Q: What is the target, and where is the site?

A: It is the DNA repair protein RadC from Lentisphaera, possibly just one domain of it. The site is a mostly helical surface mixing nonpolar, polar and charged side chains.

Q: The target sequence is: MIEFETLNVEQGVRYTNDNLDLYKTILVSFYEDYKDAFIKLTQLSNNDLESCHILAHSLKGTTAIIGSEQLPPLFYAIETAAKENSTELATCIEAVKEPFSAMINELKAKGFSE

The starting binder, an antibody Fv, is: VH: EVQLLESGGRLVQPGGSLTLSCAASGFTNNIFGMSWLRQAPGKGLEWVSGIRLVLGETYYAASVKGRFTISRDNSKNTLYLQMNSLTADDTAVYYCAKGFDRTLNGWYLAYWGQGTLVTVSS VL: DIQMTQSPSTLSASVGDRVNITCRASQSIDKSLAWYQQKPGKAPKFLMYKASKLHTGVPSRFSGSGSGTEFTLTISSLQPDDFATYYCQHDYHDIVTFGQGTKVEIK

A model of the two together, with the target as the first chain:
Amino acid sequence: MIEFETLNVEQGVRYTNDNLDLYKTILVSFYEDYKDAFIKLTQLSNNDLESCHILAHSLKGTTAIIGSEQLPPLFYAIETAAKENSTELATCIEAVKEPFSAMINELKAKGFSE
Amino acid sequence: EVQLLESGGRLVQPGGSLTLSCAASGFTNNIFGMSWLRQAPGKGLEWVSGIRLVLGETYYAASVKGRFTISRDNSKNTLYLQMNSLTADDTAVYYCAKGFDRTLNGWYLAYWGQGTLVTVSS
Amino acid sequence: DIQMTQSPSTLSASVGDRVNITCRASQSIDKSLAWYQQKPGKAPKFLMYKASKLHTGVPSRFSGSGSGTEFTLTISSLQPDDFATYYCQHDYHDIVTFGQGTKVEIK
Repeated sequence: MIEFETLNVEQGVRYTNDNLDLYKTILVSFYEDYKDAFIKLTQLSNNDLESCHILAHSLKGTTAIIGSEQLPPLFYAIETAAKENSTELATCIEAVKEPFSAMINELKAKGFSE
Repeated sequence: EVQLLESGGRLVQPGGSLTLSCAASGFTNNIFGMSWLRQAPGKGLEWVSGIRLVLGETYYAASVKGRFTISRDNSKNTLYLQMNSLTADDTAVYYCAKGFDRTLNGWYLAYWGQGTLVTVSS
Repeated sequence: DIQMTQSPSTLSASVGDRVNITCRASQSIDKSLAWYQQKPGKAPKFLMYKASKLHTGVPSRFSGSGSGTEFTLTISSLQPDDFATYYCQHDYHDIVTFGQGTKVEIK
């Protein structure tokens, strides 16, 4: 049984109908696709709010799928702020920085970066 | 082995309603999206509707929004398409499809059924 | 919605020919593109994803390239089994759109 500080693994595996091998494959895919997502989100917040909104929406859904409990609400706040062109957008993005980095670093440390 | 089987296609009068079913087997997860697609005789592929299984989010092509409803029954591993206010433009073979294992955000449709024919005609 | 435009609409080719099919998106979709093959009376067959990654069991004569707005499917040496209609499809955002198709016919 794999254990994470940043992910509810039991919930994530439950979404796969208890298929642990598939869950591990999904973790690798998430790391590959989203390891640099915070940098991209920050850049889009300055240059392309529509794409910022869309990336935040994707991160809300995908972090929920892998079992994050912290991150989906934070990406929801970013999604909403970007969609509404809110002055709070930069604050919402800053709030996700450390929790997201912690999860990405844990994925790497536990061998899901390959 | 993943298998998808559509059913329920038939002749329907304009303005009528119809529910399509897609029985799925060989899947071991609820993560990846499922879709309905259609192909009118002699025409190209058109995506109709999709559902993301984890949060239950549903999506519709503009041509069917407000008239069609996608839903699922996880206990029976079955996908549904409720079609209302049908017109001749809805005549097509309808396919059920399921997303590829690595499509967390995408609709890469790796598994397809054989299709079921819906004809809307007086 | 993102529009997908394929060219050519129809292509005549002989066995052994190198075939290129182009797909253009109305806005950047990065590499969020799939290719499908469909023969008459059959459901589409998934060929590749993320513009260039071959699906399991697809012959190596198929390859894909592109990013942003322009994408190409290449068949390096056309085989009899490859006469079919080919579709590109984006999976960017929440709405899916297919190209209109490219029919590859025997010359």

How should I read the results?

A: However plausible they seem, all structures and binding effects here are computed, not measured. Numbering is sequential along each chain. Binder residues are marked heavy or light, and unmarked residues are the target's. Each step mutates the incumbent, the best design so far, and is compared with it.

Q: Might light H93->L, in CDR-L3, be expected to weaken binding?

A: No; it should bind far better, and it becomes the incumbent. The histidine packs against I54 alone, whereas leucine lies against H53, I54 and H57. A branched nonpolar side chain plausibly suits this patch of hydrocarbon and ring faces. Elsewhere, heavy V54 and heavy L55 reach A64 and heavy E57 pairs with K60, while light K53 loses its salt bridge to E32.

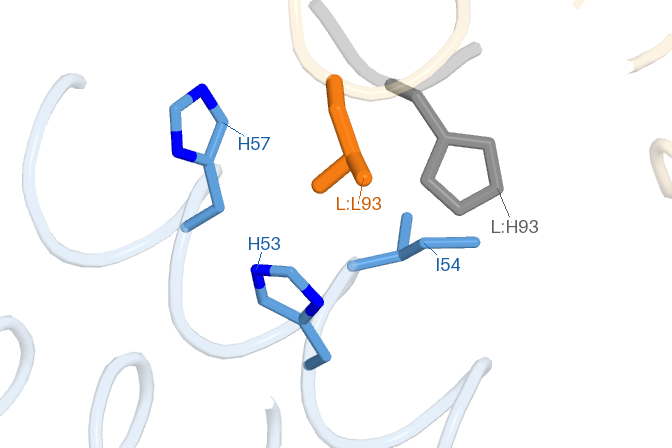
Light H93->L near H53, I54 and H57, with the old binder overlaid on the new pose, the old side chain gray, the new one orange and target residues blue. Only one of the repeated predictions is pictured each time, with dashes for its possible hydrogen bonds; some don't hold up in repeat predictions, and the text doesn't count them.

Q: Is heavy V54->M, in CDR-H2, worth making?

A: Probably not; predicted binding falls sharply. Valine sits against Y15, A64 and I65, and methionine keeps Y15 and I65 but misses A64. Heavy L55 also leaves A64, heavy E57 leaves K60 and heavy Y59 leaves H57. The longer chain may unseat the loop, which a new salt bridge from light D30 to K40 does not offset.

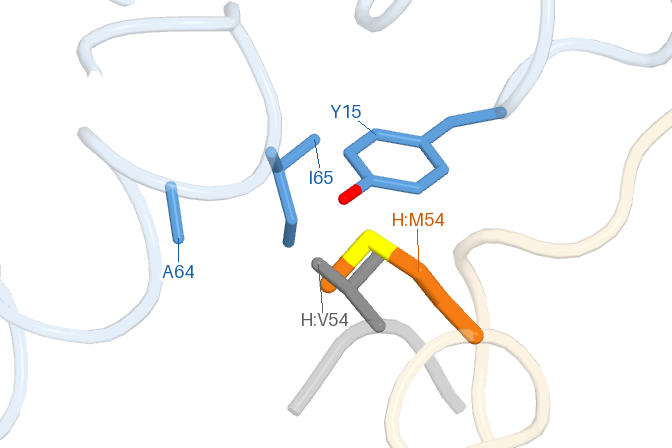
Heavy V54->M with Y15, A64 and I65.

Q: Would light D94->L, in CDR-L3, bind better or worse than the incumbent?

A: Far worse, by prediction. Aspartate hydrogen-bonds to H57 and rests against it. Leucine cannot make that bond and lies on S58 instead. The binder shifts, gaining some contacts but losing the backbone hydrogen bond between heavy N30 and Y15, along with the links from heavy V54 to A64 and heavy E57 to K60. The aspartate may help hold the whole binder in register.

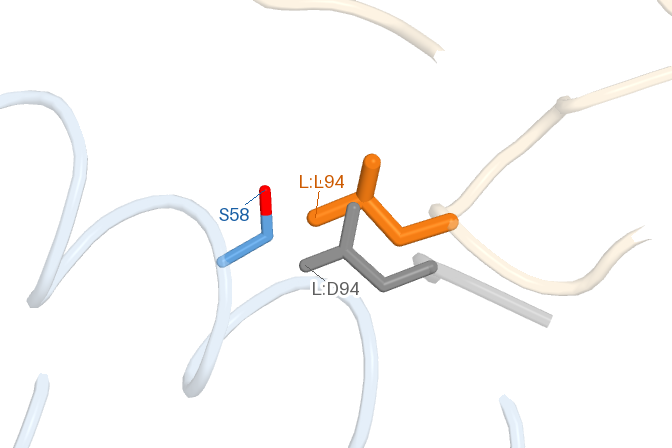
Light D94->L near S58, with the old binder overlaid on the new pose.

Q: Might light L93->R be expected to bind more poorly?

A: Yes, much poorer binding is expected. Arginine forms a salt bridge with E50 and still touches I54, but gives up leucine's contacts with H53 and H57. Light Y92 also loses its hydrogen bond to E50, and heavy L55 leaves A64. An exposed charge pair seems a poor trade for close nonpolar packing.

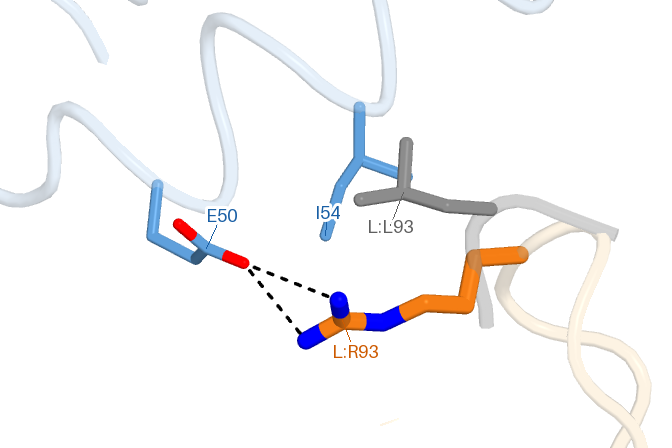
Light L93->R near E50 and I54, with the old binder overlaid on the new pose.

Q: What about heavy D101->G, in CDR-H3? Is it worthwhile?

A: Not for binding; little change is expected, so the incumbent stays. Aspartate only grazes L22 and I26, and glycine makes no lasting contact. The pose moves: heavy L55 picks up G61 and I65, while CDR-H1 loses contacts, including the backbone bond from heavy N30 to Y15. The gains and losses may roughly cancel.

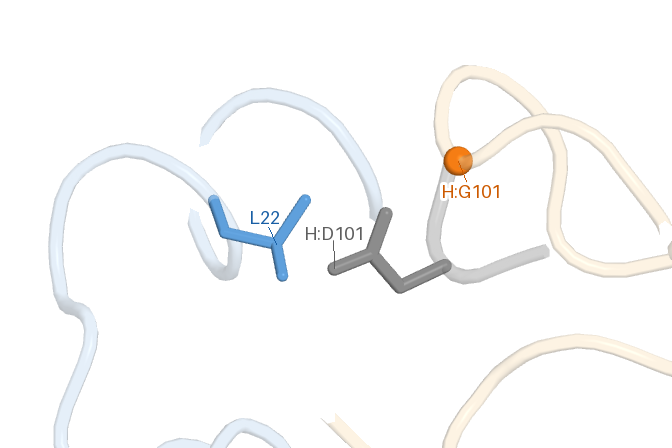
Heavy D101->G beside L22.

Q: Does heavy N105->Q, in CDR-H3, come out better or worse?

A: Better in the prediction, and it is carried forward. Neither the incumbent's asparagine nor the slightly longer glutamine holds a steady contact with the target, and light K50 loses its salt bridge to D33. The contacts do not explain this gain.

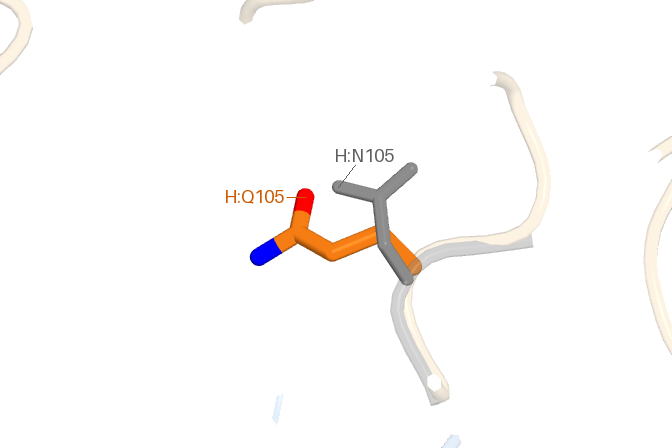
Heavy N105->Q, with no target residue near enough to draw.

Q: Should I expect poorer binding from light L93->N?

A: Yes, it is predicted to bind worse. Asparagine is close to leucine in size but polar, and it keeps I54 while losing H53 and H57. Its neighbors loosen too: light Y92 loses its bond to E50, and light D94 stops packing against H57. Histidine, arginine and asparagine all trail leucine here, which suggests that nonpolar character matters.

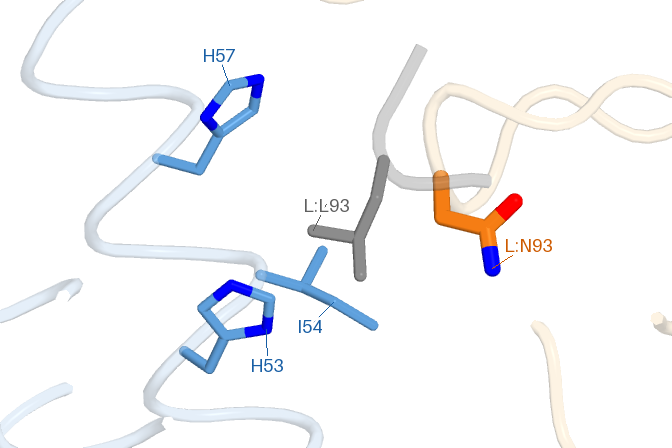
Light L93->N with H53, I54 and H57.

Q: Would heavy L104->Q, in CDR-H3, be worth it?

A: Probably not; binding is predicted to fall. Leucine nestles among I26, F30, T62 and I65, and glutamine retains only I65. This largely hydrophobic patch probably offers an amide little in return for shedding its water.

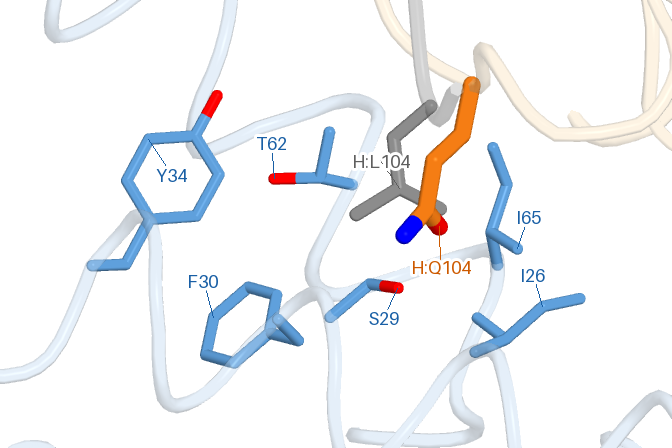
Heavy L104->Q among I26, S29, F30, Y34, T62 and I65.

Q: With heavy Q105 now in place, is light D94->L better or worse than the incumbent?

A: Again far worse, as modelled. Leucine trades the hydrogen bond and packing at H57 for contact with S58, and the binder moves. Despite new contacts elsewhere, heavy N30 again loses Y15 and heavy V54 loses A64. Seeing this in both backgrounds supports an anchoring role for the aspartate.

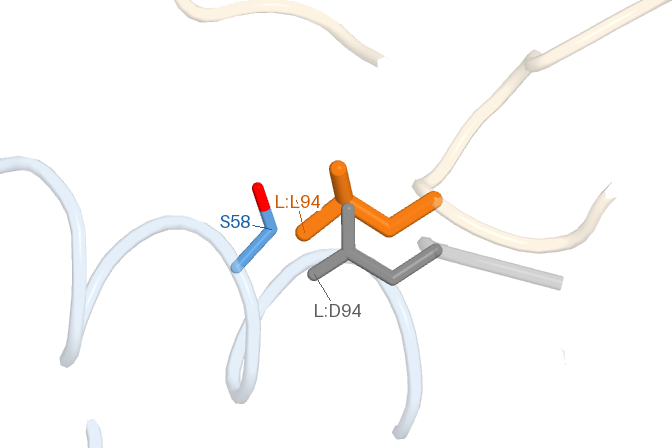
Light D94->L beside S58, with the old binder overlaid on the new pose.

Q: Might heavy F32->D, in CDR-H1, weaken binding?

A: No; binding should be similar, and the incumbent stays. The phenylalanine touches L22 and I26 in the starting design but has no stable contact in the incumbent, nor does aspartate. That may be why so drastic a change is tolerated. Heavy Q105 gains contact with Y34 and light Q27 bonds to E50, with no clear benefit.

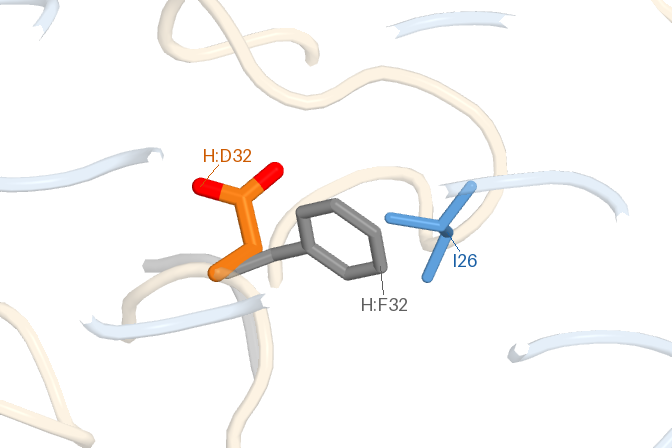
Heavy F32->D near I26.

Q: Is there anything to gain from heavy T103->I, in CDR-H3?

A: Probably, yes. A gain in binding is predicted, and this becomes the incumbent. Neither threonine nor isoleucine touches the target consistently, but heavy Q105 now packs against S58. Replacing the hydroxyl with more hydrocarbon may help settle the loop, though that indirect effect is only an inference.

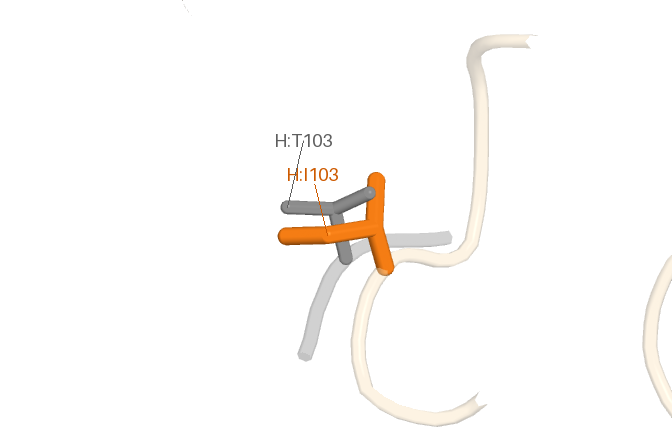
Heavy T103->I, with no target residue close enough to show.

Q: Would heavy R102->N, next door, bind better or worse?

A: Neither; the prediction is about the same, so the mutation is not kept. Arginine and asparagine both just brush L22, and nothing else changes at the interface. The long, positive side chain seems to contribute little there.

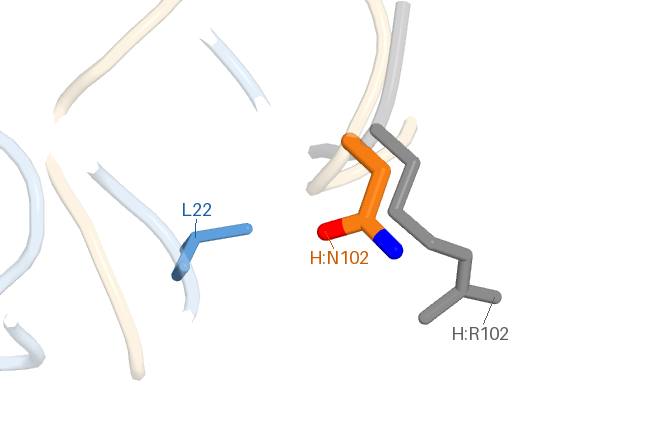
Heavy R102->N beside L22.

Q: Might light S32->Y, in CDR-L1, bind more poorly?

A: Yes, far poorer binding is expected. Serine has no steady contact, while tyrosine packs against D33 and hydrogen-bonds to it. But the pose shifts, separating heavy N30 from Y15, heavy V54 from A64 and heavy E57 from K60. The bulky ring may win its local contact by levering the binder out of position.

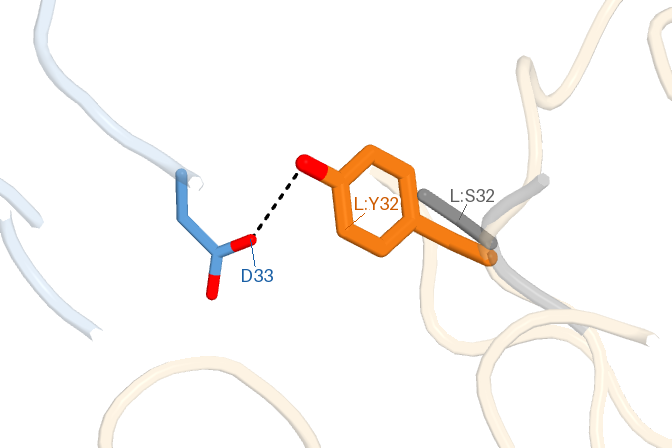
Light S32->Y near D33, with the old binder overlaid on the new pose.

Q: Is heavy R52->H, in CDR-H2, worth a try?

A: Probably not; a large drop in binding is predicted. Arginine only skims G61 and I65, whereas histidine packs against I65. Heavy Q105 loses S58, and light K50 regains D33. These modest changes do not account for so large a drop. Arginine's length or charge may support the surrounding loops.

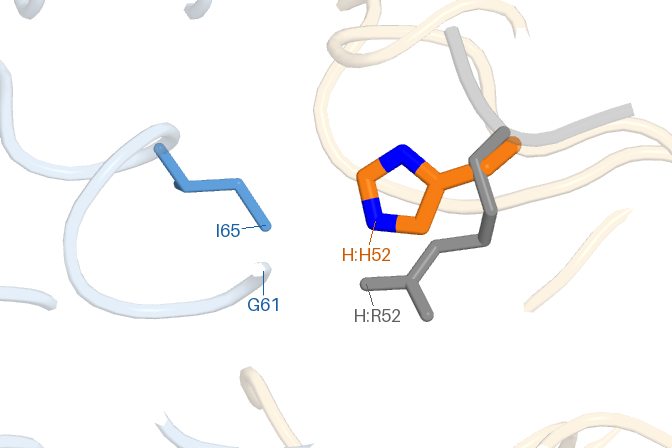
Heavy R52->H with G61 and I65.

Q: Would heavy N29->D, in CDR-H1, do better or worse than the incumbent?

A: Worse, according to the prediction. Asparagine rests against T16, while aspartate loses that contact and only grazes Y15 and N17. The shapes are nearly identical, so the likely cause is the added negative charge or the loss of the amide's hydrogen-bond donor.

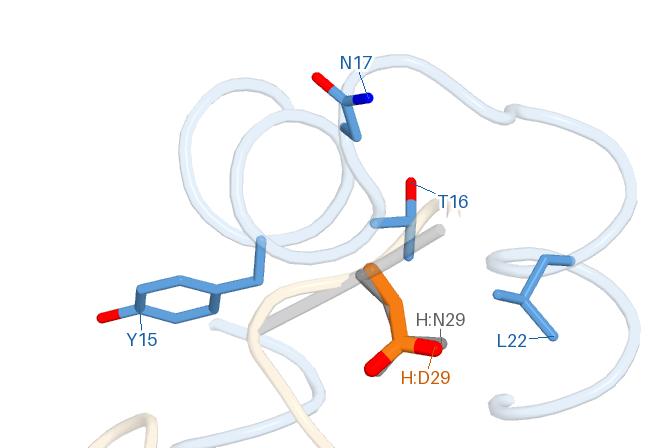
Heavy N29->D among Y15, T16, N17 and L22.

Q: Should heavy L55->A, in CDR-H2, be expected to weaken binding?

A: Yes, it should bind much more poorly. Leucine packs against K60 and A64, and alanine is too short to hold either. Heavy V54 also loses A64, and heavy Q105 exchanges S58 for a hydrogen bond to Y34. Leucine's bulk probably covers the hydrocarbon part of the lysine and helps seat the loop on the helix.

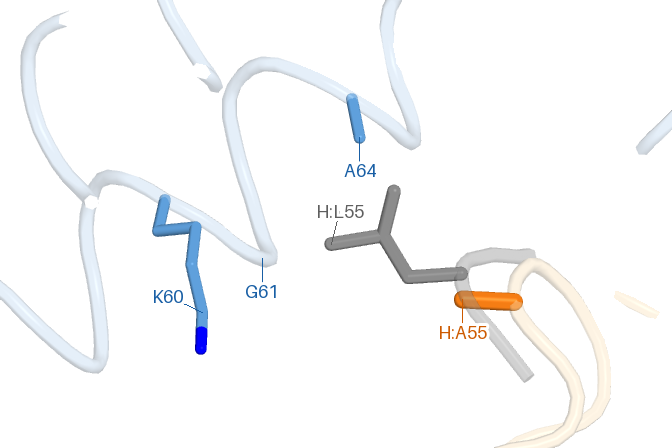
Heavy L55->A with K60, G61 and A64.

Q: Which design is best overall?

A: The one carrying light H93->L, heavy N105->Q and heavy T103->I. It is predicted to bind far better than the start, and its interface is modelled with confidence.

Its sequence is: VH: EVQLLESGGRLVQPGGSLTLSCAASGFTNNIFGMSWLRQAPGKGLEWVSGIRLVLGETYYAASVKGRFTISRDNSKNTLYLQMNSLTADDTAVYYCAKGFDRILQGWYLAYWGQGTLVTVSS VL: DIQMTQSPSTLSASVGDRVNITCRASQSIDKSLAWYQQKPGKAPKFLMYKASKLHTGVPSRFSGSGSGTEFTLTISSLQPDDFATYYCQHDYLDIVTFGQGTKVEIK

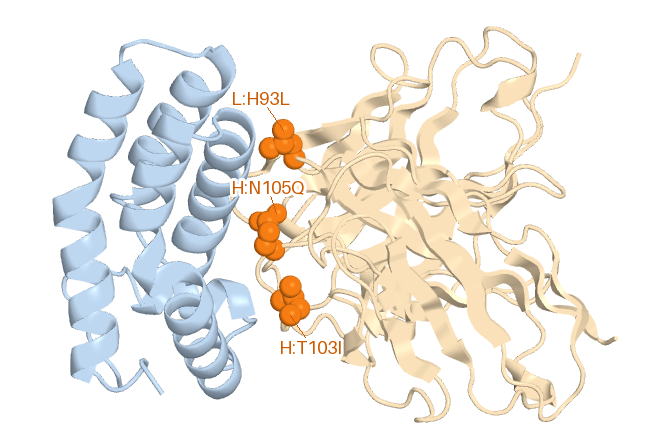
The whole final complex, with the target pale blue, the binder pale orange and the side chains that differ from the start as orange spheres.

Q: What does this target want from a binder?

A: The predictions favor well-fitted aliphatic side chains. These are light L93 on H53, I54 and H57; heavy L104 on I26, F30, T62 and I65; a compact heavy V54 on Y15, A64 and I65; and heavy L55 on K60 and A64.

Around them, they favor light D94 bonding to H57, a neutral heavy N29 against T16, and heavy Q105, which ends up bonded to S58. Heavy I103 and heavy R52 are also preferred, for less clear reasons. The final model has further support from heavy I31 packing, backbone bonds at Y15 and N17, heavy E57 on K60, heavy Y59 on H57 and light Y92 on E50, none of which is tested directly. Heavy positions 32, 101 and 102 tolerate the mutations tried.

The predictions argue against polar replacements at light 93 or heavy 104, a longer chain at heavy 54, a shorter one at heavy 55, leucine at light 94 and a bulky ring at light 32. New contacts with D33 or a salt bridge to E50 do not appear to repay the loss of nonpolar packing.